Side-chain replacements in a minibinder against a Lokiarchaeum Ig-like protein

The target is a bacterial Ig-like domain-containing protein from Lokiarchaeum sp., possibly one domain of it: MKDIVNPAIIIYLPLEDGIFGNTPPGFNISITEVNLDSTWYTIQGNVTQYPLTGTIGTIDQDAWNAALEGQITIIFYAQDRAGNIGTETVIVIKRIPSQPSIPGYNMYLLYGIVFIGLIITLQKKHKS

The starting binder has 63 residues: DSKEEDKQYVKAYKKQKKAMKEKIKESKKNPKKYPDGKKFIKETKEQINKDEKEIEEFYGVSF

The site spans target strands, loops and part of a helix. The binder's first helix lays E5, D6 and Y9 by target R95, and Q16, M20 and K23 along target L15 to I19. Its connecting loop meets target Y12 and S30. Its second helix passes target I56, L13 and the G21 to T23 loop, ending at P97.

All structures and binding effects here come from computation, not measurement. Each variant is built on the best design so far, the incumbent, and compared with it. Replacements always refer to the binder.

Assuming the binder acquires F58R, the complex is predicted to be far less stable. F58, at the end of the second helix, rests against target I96 and P97, whereas the arginine variant cannot be placed reliably. A long, positive side chain may be unwelcome so near target R95.

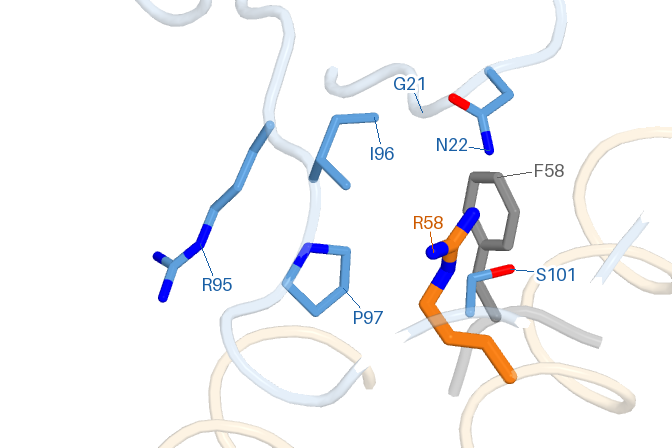
F58R near target R95, I96 and P97, with the old side chain gray, the new one orange and target residues blue. In every panel, a dashed line is a polar contact in that particular model; the text follows the consensus of the predictions, so the two can differ.

Variant Q16E has much lower predicted affinity than the incumbent. Q16, in the first helix, touches target G18 and I19 and hydrogen bonds to the I19 backbone. With glutamate, no dependable binding mode emerges. The shape is similar, but the side chain gains a charge and can no longer donate a hydrogen bond, either of which could matter.

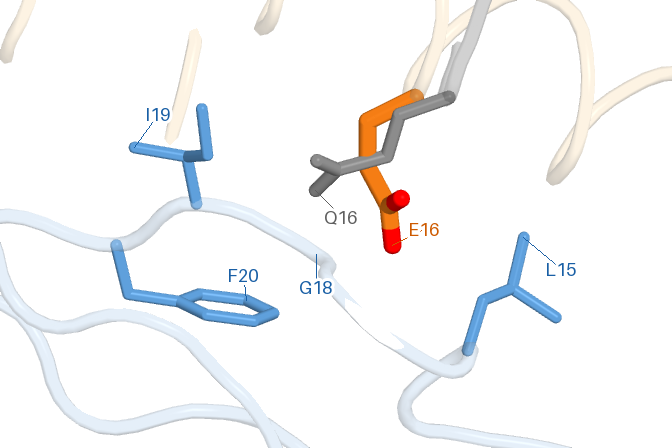
Q16E beside target L15, G18, I19 and F20.

For K50T, the predicted verdict is neutral. Lysine and threonine both touch target T23 from the second helix, suggesting that this contact needs neither length nor charge. The incumbent keeps K50.

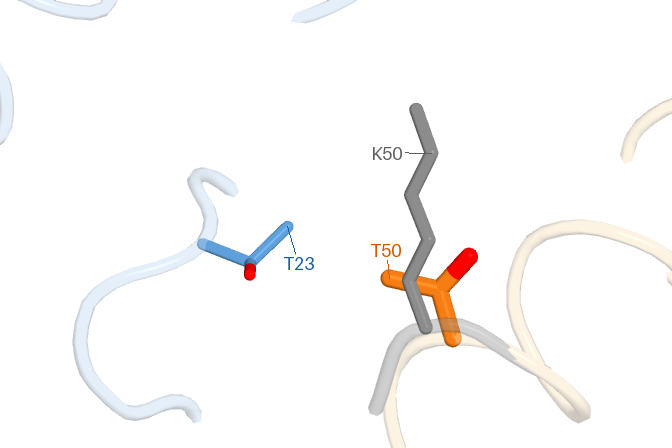
K50T beside target T23.

Incorporating K39L/E54R is expected to reduce affinity sharply. In the incumbent's second helix, K39 leans on target I56, and E54 hydrogen bonds to the backbone of target G21, N22 and T23. The variant's placement is uncertain. Arginine cannot accept hydrogen bonds as a carboxylate does, though the leucine may share the blame.

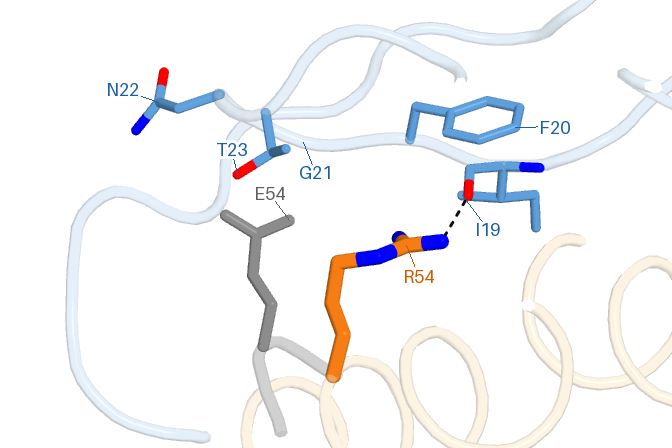
E54R beside target G21, N22 and T23.

With T44W, the computed call is far worse. T44 sits against target L13 in the middle of the second helix, and the tryptophan variant has no trustworthy fit. The large ring probably overfills the space there.

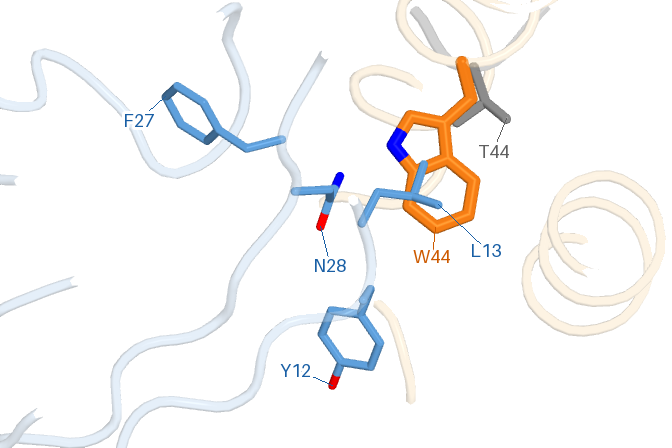
T44W, laid onto the earlier design's pose, near target Y12, L13, F27 and N28.

If the binder takes F58N, the modelled complex becomes more stable. Asparagine keeps the contact with target P97 and gives up I96. Elsewhere, binder F40 moves from target L13 to Y12, binder D51 loosens from target F20, and binder Q47 loses its hydrogen bond to target G26. These contacts do not readily explain the gain, but together with F58R the result suggests that a compact, neutral side chain suits this position. F58N joins the incumbent.

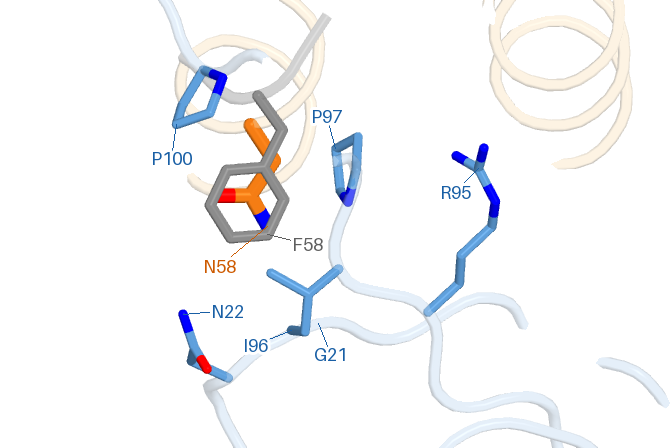
F58N near target R95, I96 and P97.

Variant E5D/E54N falls far below the incumbent in predicted affinity. E5, in the first helix, forms a salt bridge with target R95, while E54 hydrogen bonds to target N22 and T23. The variant finds no convincing placement. Both side chains are shortened and position 54 loses its charge, so either could be failing to engage its partners.

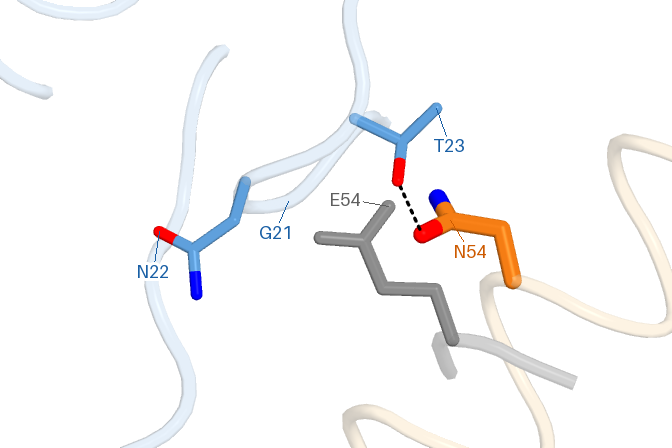
E54N beside target G21, N22 and T23.

Looking at D6N, the predicted verdict is favorable. This first-helix position trades a salt bridge with target R95 for a neutral hydrogen bond to the same residue. Since binder E5 already pairs with that arginine, a second acid may add little while being costly to strip of water. D6N is carried forward.

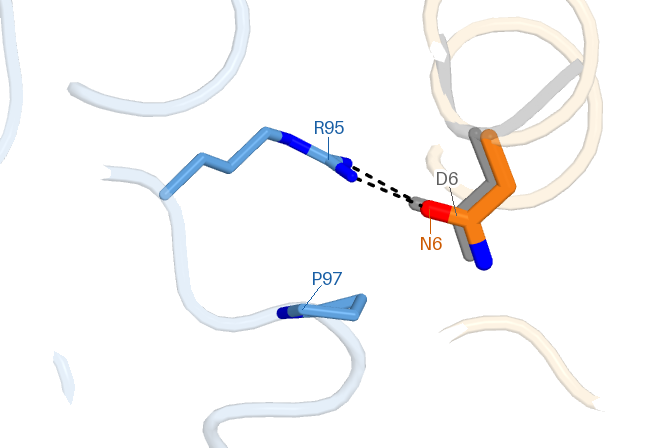
D6N near target R95 and P97, with the old binder laid onto the new pose.

Incorporating D1S/K21E is predicted to reduce affinity. Neither the binder's first residue nor position 21 in its first helix touches the target consistently, before or after. The contacts therefore leave the loss unexplained, and the incumbent stands.

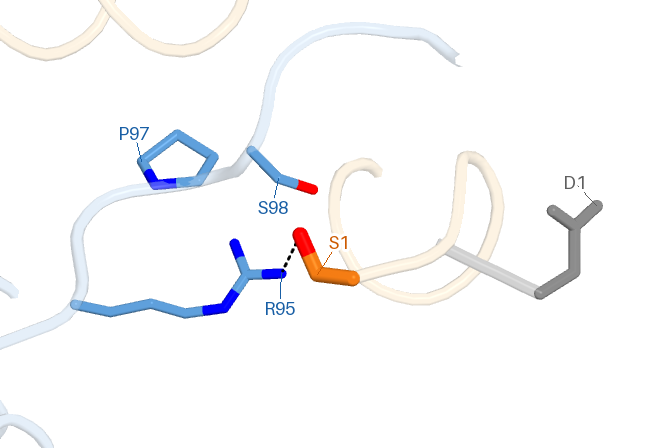
D1S near target R95, P97 and S98, with the old binder laid onto the new pose.

For K39P/F40L, the computed call is far worse. K39 and F40, early in the second helix, meet target I56 and Y12 respectively, and the variant cannot be positioned with confidence. Proline may distort the helix, and leucine removes an aromatic partner for the tyrosine, but the two effects cannot be separated.

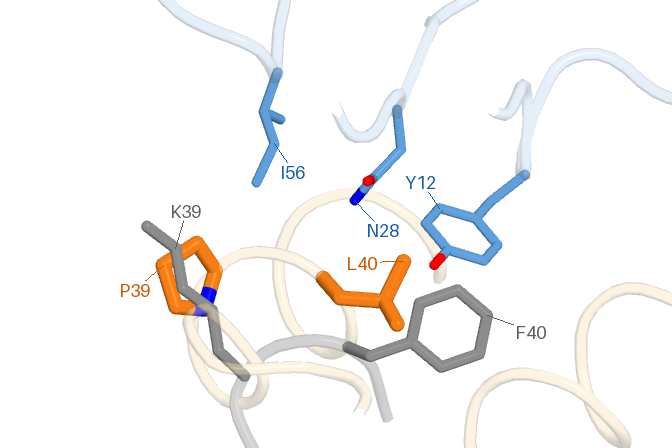
K39P/F40L near target Y12, N28 and I56.

Should the binder acquire E5Y, the complex is expected to be much less stable. Tyrosine still touches and hydrogen bonds to target R95, but the salt bridge is gone and the binder shifts. Binder N6 loses R95, M20 loses target L15, and P35 loses target Y12. New contacts from binder F40 to target L13, and from Q47 to the target P24 and G26 backbone, do not compensate. The charge pair seems to help hold the binder in register.

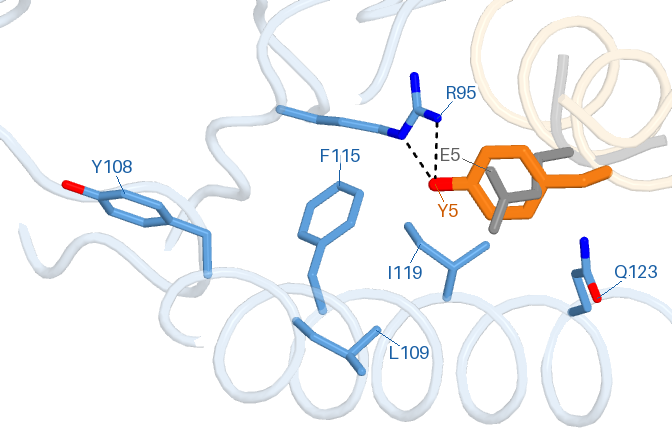
E5Y near target R95, F115, I119 and Q123.

Variant E43H/D51S exceeds the incumbent in predicted affinity. In the second helix, H43 keeps the glutamate's contact with target I56 and adds F27, while position 51 only grazes target F20 with either side chain. The binder shifts, bringing P35 against target S30 and giving Q47 and E54 hydrogen bonds to the backbone of target G26 and G21 respectively. Removing acids near nonpolar residues may help, as may the histidine ring, but neither replacement can be credited alone. Both are kept.

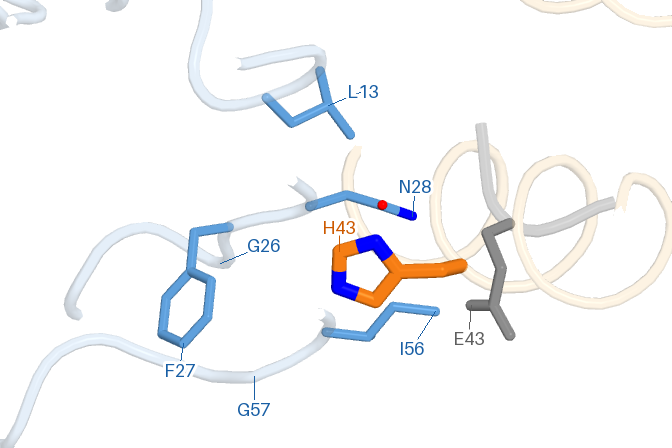
E43H near target F27, N28 and I56.

For E54V, the predicted verdict is strongly unfavorable. The glutamate hydrogen bonds to the target backbone from G21 to T23, and to the T23 side chain. Valine can do neither and merely brushes G21 and T23 as the binder moves. This single replacement points to the glutamate's polar grip as important, consistent with the paired variants containing E54R and E54N.

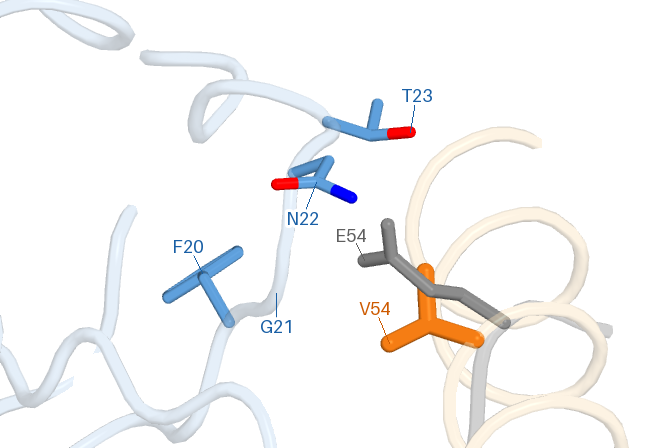
E54V beside target F20, G21, N22 and T23.

Incorporating K7E is expected to leave affinity about the same. Position 7, in the first helix, has no lasting target contact with either charge. Binder D1 gains a salt bridge to target R95 and a hydrogen bond to S98, and binder A12 meets target I19, without a net benefit. K7 stays.

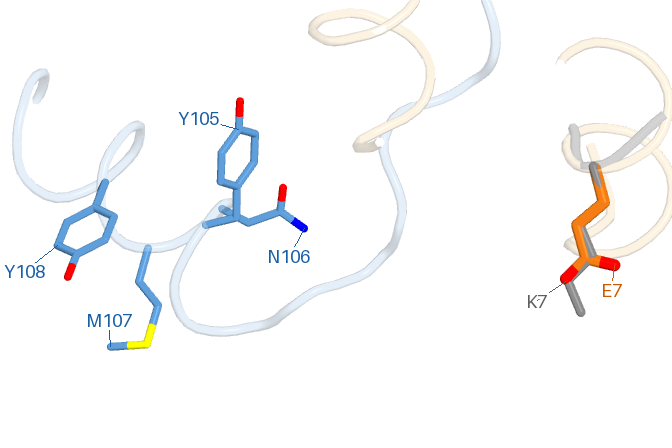
K7E with target Y105, N106, M107 and Y108.

With K7A, the computed call is no real difference. Alanine likewise stays clear of the target, and binder P35 loses its contact with target S30 at no evident cost. Position 7 appears tolerant, and the incumbent is unchanged.

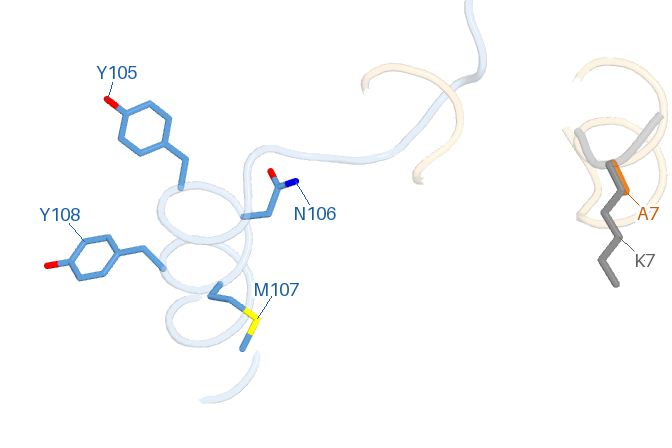
K7A with target Y105, N106, M107 and Y108.

Assuming the binder acquires E4D/F40L, the modelled complex is far less stable. E4, in the first helix, only skims target Q123, and aspartate loses even that. L40 meets target N28 in place of Y12, and the binder shifts. Binder H43 gains contacts with target G26 and G57, but P35 loses target Y12 and S30, and M20 loses target L13. Both variants containing F40L fare badly, which implicates the missing ring, although neither isolates it.

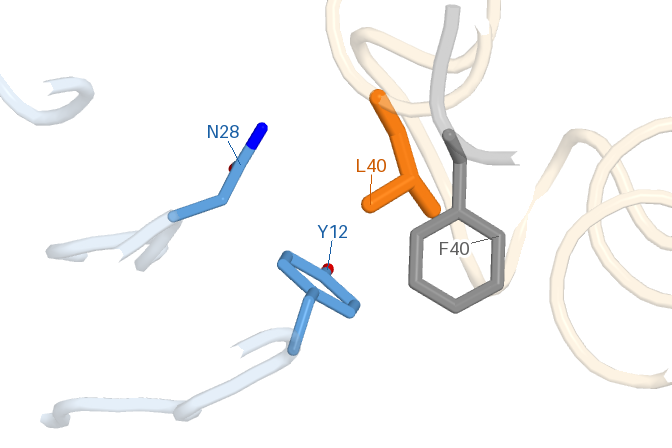
F40L near target Y12 and N28.

The best design overall carries D6N/E43H/D51S/F58N. It is predicted to bind far better than the start, with a confidently modelled interface: DSKEENKQYVKAYKKQKKAMKEKIKESKKNPKKYPDGKKFIKHTKEQINKSEKEIEENYGVSF

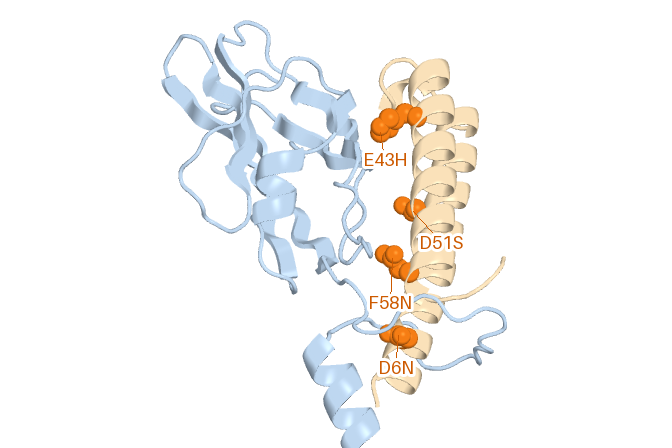
The final complex, with the target pale blue, the binder pale orange and side chains that differ from the start as orange spheres.

For this target, the predictions favor well-placed polar anchors. Binder position 54 wants glutamate to hold the target's G21 to T23 loop. Target R95 is best served by glutamate at binder position 5 and neutral asparagine at 6, with binder Y9 and Y59 also in contact. Position 16 favors glutamine, which in the final model hydrogen bonds to the backbone of target E16.

Between and beside these anchors, the predictions favor small threonine at binder position 44 against target L13, asparagine at 58 against target P97, and probably an aromatic ring at 40 against target Y12. Histidine at 43, facing target F27 and I56, is favored as a pair with serine at 51. Positions 7 and 50 tolerate the replacements tried.

The predictions argue against bulk at 44, an acid at 16, arginine at 58, and giving up the glutamate at 5 or 54. They also caution against judging a replacement by its contacts alone, since a variant can shed contacts and still improve, or gain them to no effect.